A phenylalanine set among the leucines of a helix marks this largely hydrophobic site. The target is the transposase IS204/IS1001/IS1096/IS1165 helix-turn-helix domain-containing protein from Bacteroidota, and the binder is a helical minibinder of 87 residues.

Target sequence: MNSTQIFEMALGLEKPWYVKEIKMDQAEGAGHGQIDIYLDFEKGHRFAGGKVYDTMERTWQHLNFFQHTCFLHARVPRVENSTGKVETVQVPWARPGSGFTLLFEAFGMLLIESEMPVNKAAGVLDIYPSVFGTSFPTGSKKPTMRTSNQG

Starting binder: DKTVEELFKEAIKLMKEVIKEAAKKVKKSNDPDKSEYIIEQWQDINAAFGDILLSLANDDVSEEEKKKALKKHIEALKKFLKELKSQ

This is the structural model for those sequences.
């Protein structure tokens, strides 16, 4: 079992998506490292039967794997549907209730259900709003943008 | 004798079960100290799992050391899951 397979399993990633590359940067003395996970889809794959029209690179911050900040990078395809309209494919790691990273979604819900103050929960998760907003219900309890700032 | 892959799949399955039970207990509990304990235990488990992922991805770590780390993590998960389910 190689490193890409390990991370594919840990993320719950399924075809056509796979881990292309992992870059690990170990911080010295800072106590804070970075993991970059590059995701891609199988060449020639047809989403909902449509041919890939083009791709656009995007980056998401994922919940931490231990003390390292984790970023996901992927080529996001657009496909031409049966009506000729070009639509962006929804990636499994960026929609609510997808099950892609169930471990992290469930953990975030655990913090919200314990009524932890939003700025404290965001600090514990070390996440940005784009990830936090896509992983949790948008109700009245939105997290604050305080993870990279002083408390 | 389970392989590294089999042990890793077992660990993932147990982590999912632990999260599910922990969320249920926190949701039903009005005791903030109990909720904080559960959250802290999960944070420790998650940190340990991150260390395991790095070890599994490191070719310099022997298969035997990989199995040992996974077995230790599985035992910790089983212990916490039992604690969560016992009232």

Every structure and every effect on binding described here is computed, not measured. Each variant makes swaps in the template, the best binder so far, and is compared with it.

## Variant 1

F to M at position 8 and L to E at position 54 lower predicted affinity. In the template, binder F8 lies against target M1, I6, M9 and A10, while binder L54 grazes target M24. The variant cannot be placed reliably, so the lost ring and the new charge near nonpolar residues are only possible causes.

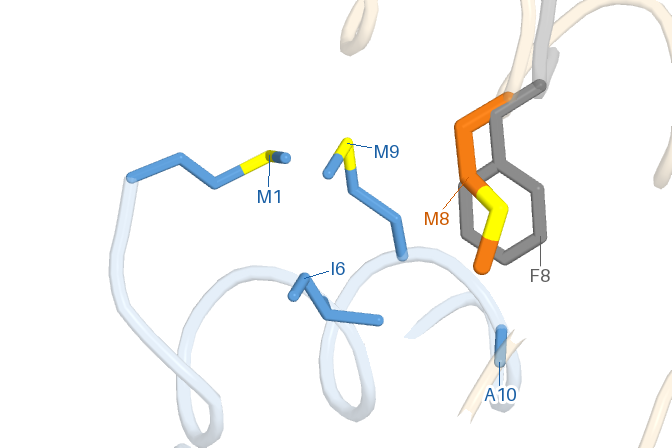
F to M at position 8 beside target M1, I6, M9 and A10, with the old side chain gray, the new one orange and target residues blue. Dashes in these pictures mark polar contacts in a single prediction; some don't hold up in repeat predictions, and the text doesn't count them.

## Variant 2

With F to Y at position 8 and K to E at position 9, computed binding goes down. Both original residues touch target M9, and no dependable complex emerges after the swaps. A hydroxyl may suit this nonpolar patch poorly, but the charge reversal could equally be responsible.

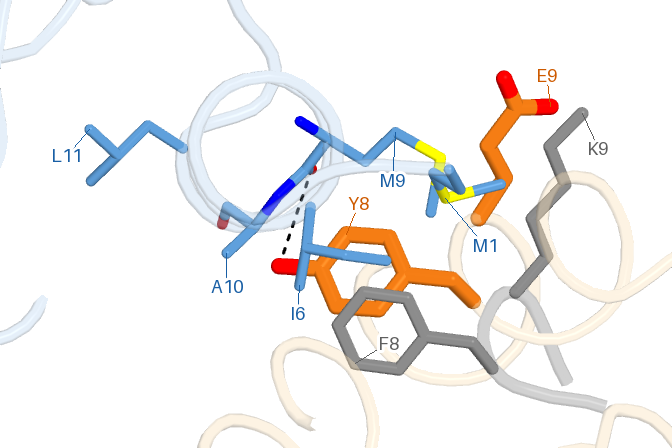
F to Y at position 8 and K to E at position 9, near target M1, I6, M9 and A10.

## Variant 3

E to L at position 5 and K to I at position 9 are expected to reduce affinity. Binder E5 rests on target M1 and binder K9 on target M9. Hydrophobic replacements look like a match for methionine, yet the binding mode becomes uncertain, and the contacts do not explain why.

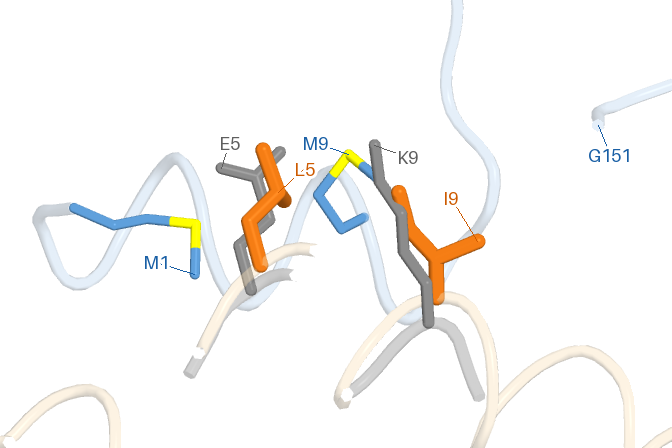
E to L at position 5 and K to I at position 9, near target M1 and M9.

## Variant 4

F to A at position 8 and N to Y at position 46 raise predicted affinity, and this variant becomes the template. Where binder N46 only brushes target N64, the tyrosine lies against target L63 and hydrogen bonds to its backbone. Binder A8 keeps only target M9, but further along helix 1, I19 gains target F107, and A22 and A23 gain target L110. The new contacts plausibly outweigh the lost ones, though neither swap is tested alone.

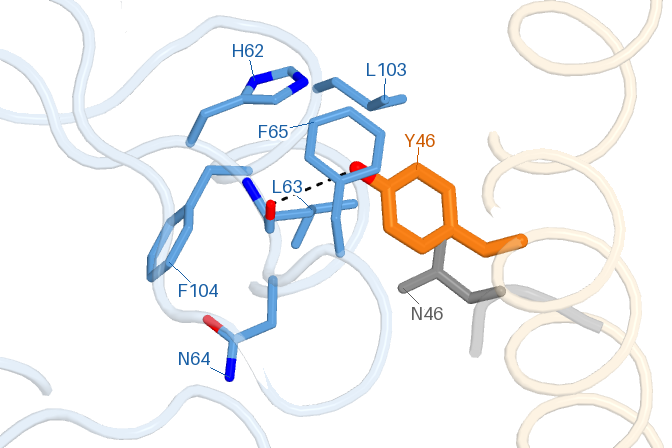
N to Y at position 46, with target H62, L63, N64 and L103.

## Variant 5

The predicted effect of A to G at position 22, S to P at position 35 and I to M at position 39 is strongly negative. In the template, A22 and I39 meet target L110, I39 also meets target L111, and S35 skims target S114. The variant has no trustworthy placement. Glycine and proline can destabilize helices, and methionine may fit the leucines less snugly.

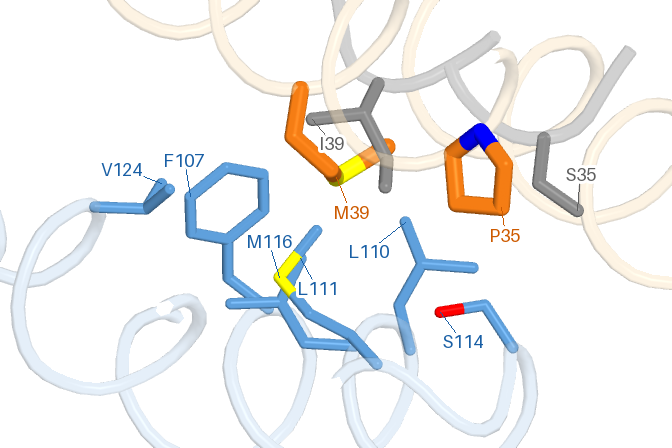
I to M at position 39 and S to P at position 35, near target L110, L111 and S114.

## Variant 6

Swapping V to H at position 26 and I to R at position 39 sends computed binding sharply down. Binder V26 normally covers target L110, E113 and S114, next to binder I39 on the target's leucine pair. The new arrangement is uncertain, but larger polar side chains probably disrupt this hydrophobic cluster.

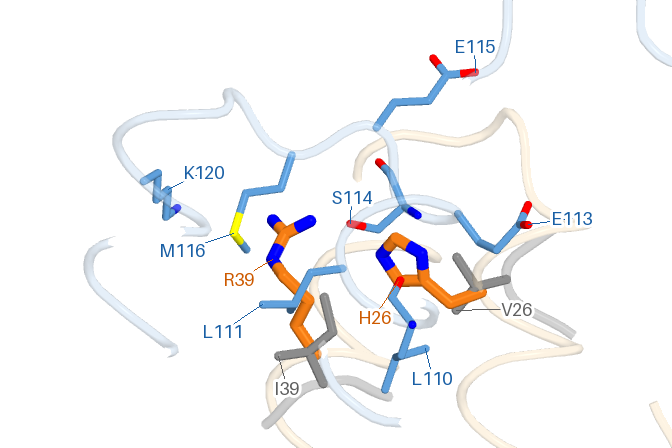
V to H at position 26 and I to R at position 39, laid onto the template's pose near target L110, L111, E113 and S114.

## Variant 7

F to W at position 49 and G to T at position 50 are expected to enhance affinity, and both are carried forward. Binder W49 keeps the contact with target A10. Binder T50 reaches target F65 and F66, where glycine has no lasting partner, and binder D51 also picks up F66, although binder I12 loses target A10. Threonine may fill a gap beside the two rings, but the larger tryptophan could contribute too.

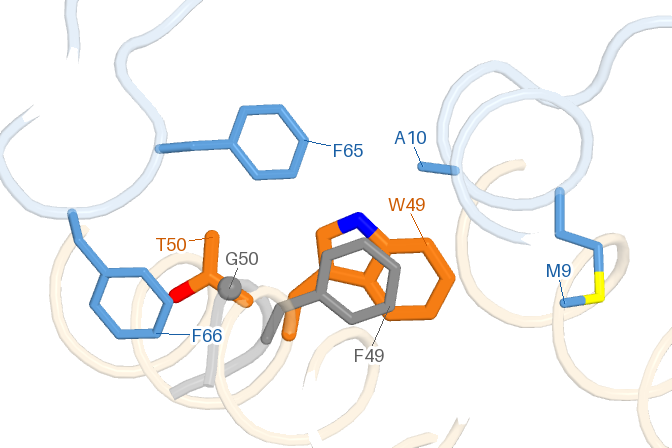
G to T at position 50 and F to W at position 49, with target M9, A10, F65 and F66.

## Variant 8

Combining A to F at position 8, D to R at position 51 and L to T at position 53 makes computed binding go up, and all three enter the template. The restored binder F8 spans target I6, M9 and A10 instead of M9 alone. Binder R51 stays on target F66, while binder T53 trades target I6 for F7 and keeps A10 and F65. Binder V4 and I12 also engage target M1 and A10, respectively. Fuller coverage of the target's first helix may explain the shared gain.

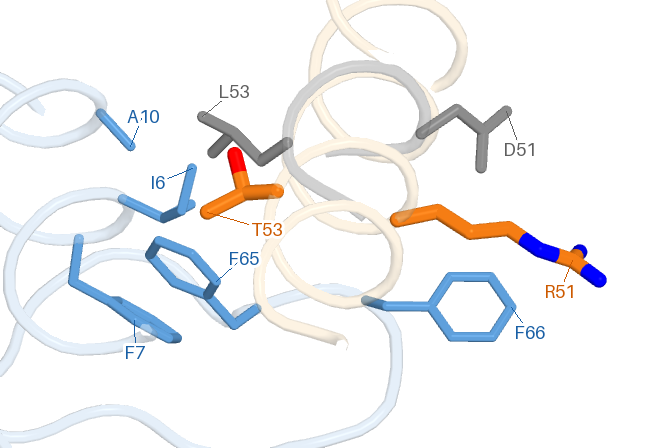
L to T at position 53 and D to R at position 51, with target I6, F7, A10, F65 and F66.

## Variant 9

A variant with E to D at position 63 and K to R at position 71 is inferior by the score. Both sit on binder helix 3. Position 63 loses a faint touch on target M1, and position 71 has no stable contact before or after. Binder helix 1 shifts some contacts, but nothing clearly accounts for the decline.

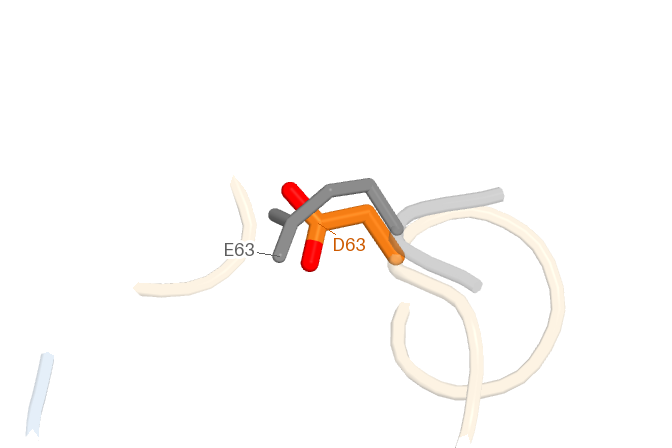
E to D at position 63, with the old binder laid onto the new pose and no target residue close enough to draw.

## Variant 10

Predicted affinity is lower with K to R at position 27, Q to A at position 43 and A to K at position 47. Binder R27 forms a salt bridge with target E113, and binder K47 settles against target F66. However, the packing of binder Q43 against target F107 dwindles to light contact with F107 and V124. That loss may contribute, but the three effects cannot be separated here.

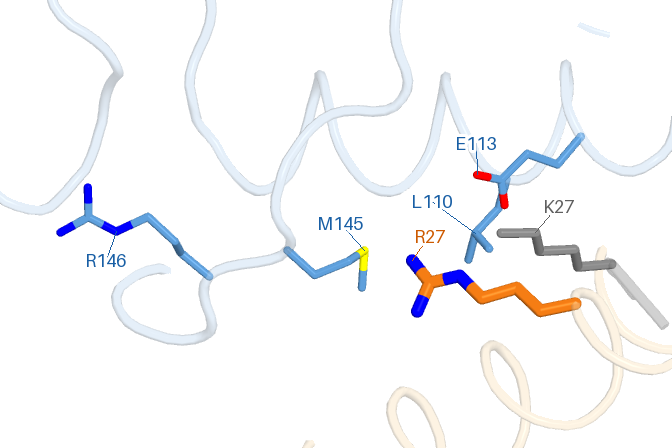
K to R at position 27, near target L110, E113, M145 and R146.

## Variant 11

R to Q at position 51, L to E at position 54 and L to V at position 56 have a strongly negative predicted effect. Binder Q51 retains target F66, but position 54 moves from target F65 to F66, and the shorter V56 hardly reaches target I6. Weaker nonpolar packing and a carboxylate beside aromatic rings are plausible costs, consistent with the glutamate in variant 1.

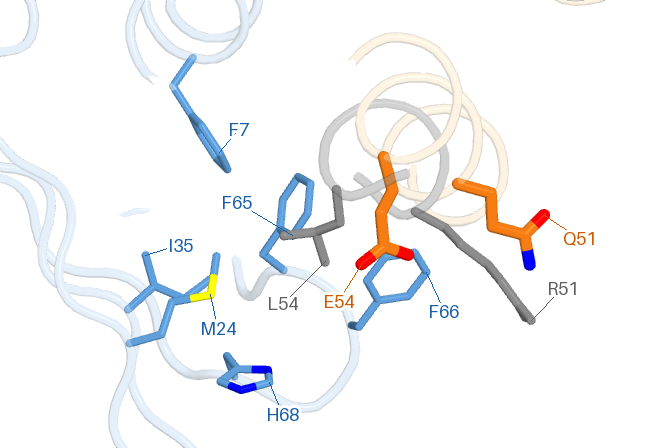
L to E at position 54 and R to Q at position 51, near target M24, F65, F66 and H68.

## Variant 12

Computed binding falls steeply with A to D at position 22 and Y to F at position 46. In this template, Y46 hydrogen bonds to target H62 and nestles against target L63 and L103, while binder A22 faces target L110. No reliable complex is found. Phenylalanine lacks the bonding hydroxyl and aspartate brings charge to a leucine, so either could be at fault.

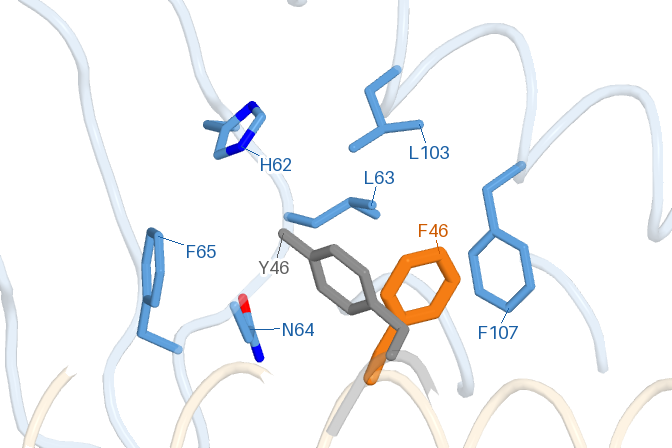
Y to F at position 46, with target H62, L63 and L103.

## Variant 13

K to R at position 27 and A to K at position 47, now with Q43 intact, are expected to reduce affinity. The salt bridge to target E113 and the closer contact with target F66 both reappear. The decline therefore does not require the swap at position 43, and these added contacts do not explain it.

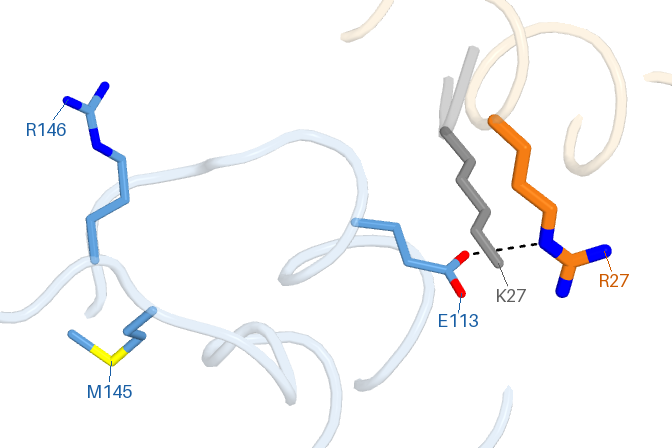
K to R at position 27, beside target E113, M145 and R146.

## Variant 14

Y to R at position 46, L to M at position 54 and E to M at position 63 give much lower predicted affinity. The swaps remove the ring that meets target L63 and L103, the leucine on target F65, and a glutamate that grazes target M1. With no credible placement, losing tyrosine is a likely but unproven cause.

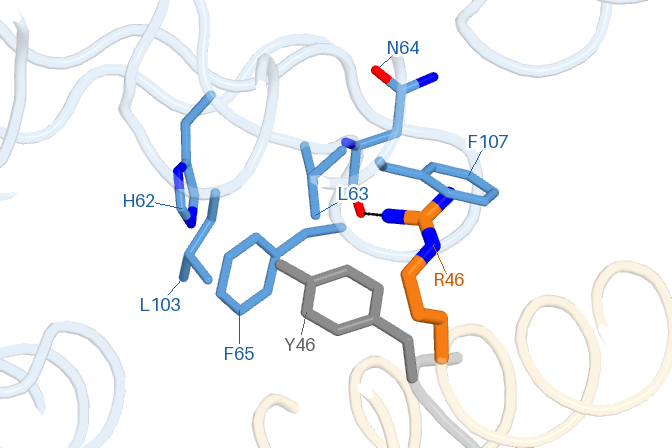
Y to R at position 46, among target H62, L63, L103 and F107.

## Variant 15

With S to T at position 29 and Q to A at position 43, the binder is far inferior by the score. Loop position 29 has no persistent target contact in either form, and A43 nearly loses target F107. That suggests Q43 provides useful packing, but the contacts do not explain why the drop exceeds that of variant 10.

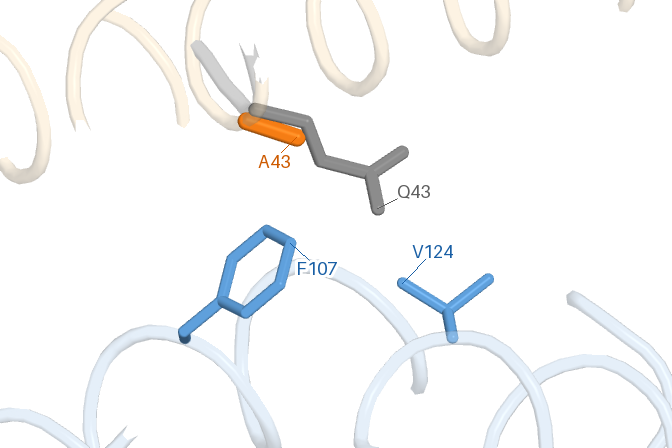
Q to A at position 43, with target F107 and V124.

## Variant 16

I to V at position 19 and K to G at position 28 are expected to reduce affinity greatly. Binder I19 sits against target A106 and F107, whereas valine merely brushes target L103. Position 28 has no regular partner either way. The shorter side chain may leave a gap, and glycine may loosen binder helix 1.

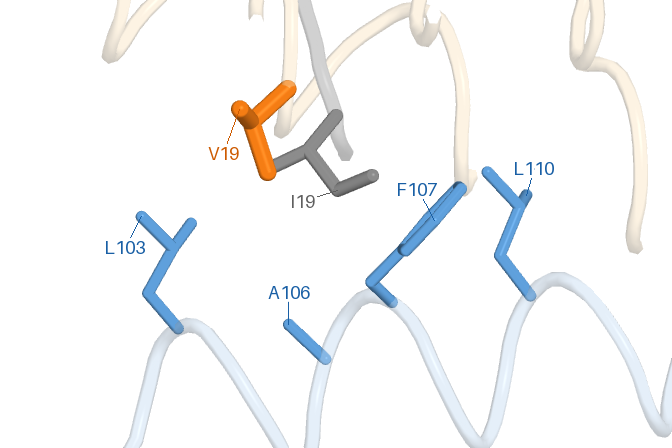
I to V at position 19, near target L103, A106, F107 and L110.

## Variant 17

After K to W at position 27 and S to I at position 35, computed binding is far lower. Binder W27 keeps target E113, adds target K142 and P143, and makes a backbone hydrogen bond to K142. Binder I35 presses more closely on target S114 than serine does. Binder I12 and I19 lose target A10 and A106, but milder declines share those losses, so the size of this one is unexplained.

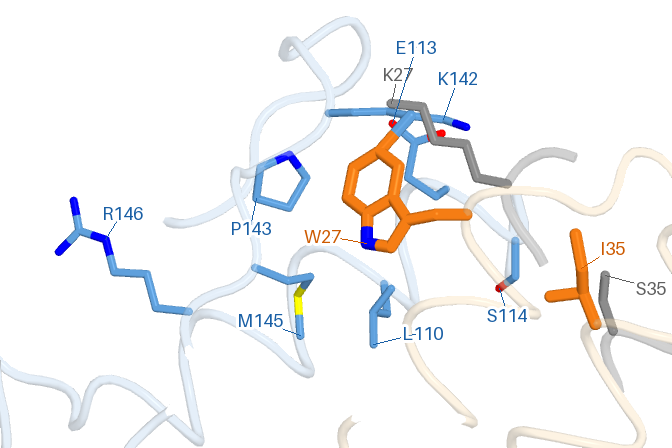
K to W at position 27 and S to I at position 35, with target E113, S114, K142 and P143.

## Variant 18

For Y to S at position 46 and T to G at position 50, the predicted effect is strongly negative. Serine is probably too short to replace tyrosine at target H62, L63 and L103. Glycine removes the threonine that rests on target F65 and hydrogen bonds to the backbone of target F66. The variant has no dependable binding mode, which fits the loss of these neighboring contacts.

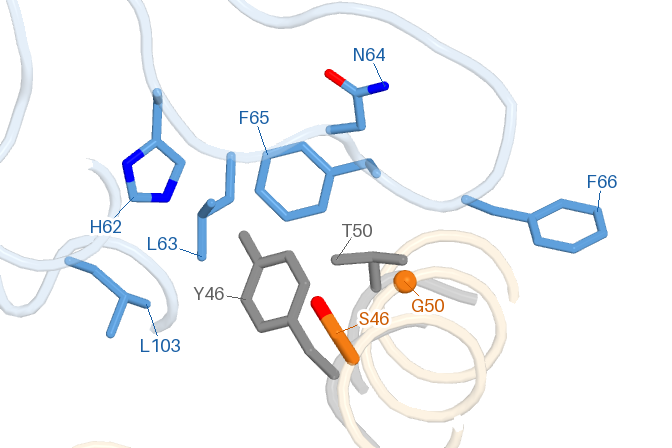
Y to S at position 46 and T to G at position 50, near target H62, L63, F65 and F66.

## The resulting design

Variant 8 is the best overall, with a confidently modelled interface and much higher predicted affinity than the start. It carries Y46, W49, T50, R51 and T53, all on helix 2, with position 8 back to its original phenylalanine.

Final binder: DKTVEELFKEAIKLMKEVIKEAAKKVKKSNDPDKSEYIIEQWQDIYAAWTRITLSLANDDVSEEEKKKALKKHIEALKKFLKELKSQ

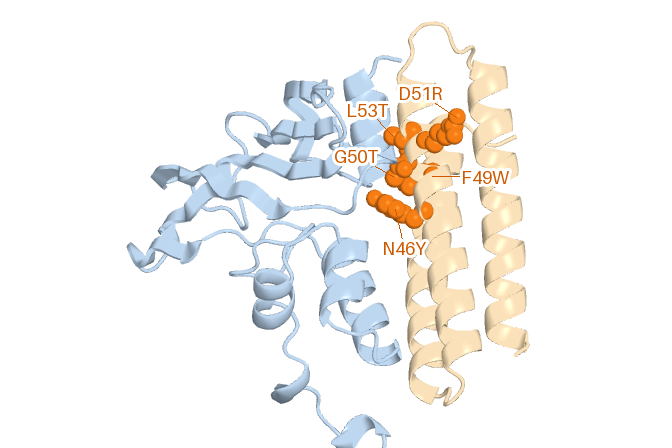
The final complex, with the target pale blue, the binder pale orange and side chains that differ from the start as orange spheres.

## What the target wants

The predictions favor broad nonpolar coverage with a few well-placed hydroxyls. At the target loop from H62 to F66, they favor binder Y46 and T50, which each combine packing with a hydrogen bond, alongside R51 and a nonpolar L54. Against the target's first helix, they favor aromatic rings at binder positions 8 and 49, threonine at 53 and leucine at 56. Around target F107 and L110, the preferred binder surface has aliphatic I19, V26 and I39, a small A22, and the longer reach of W42 and Q43.

Because the swaps come in groups, these preferences are inferences. The predictions argue against charge at binder positions 22, 39 and 54, shorter side chains at 19, 43 and 56, replacing Y46, and new glycine or proline in the helices. They also disfavor the variants with larger residues at position 27, even when these add a salt bridge or reach more of the target.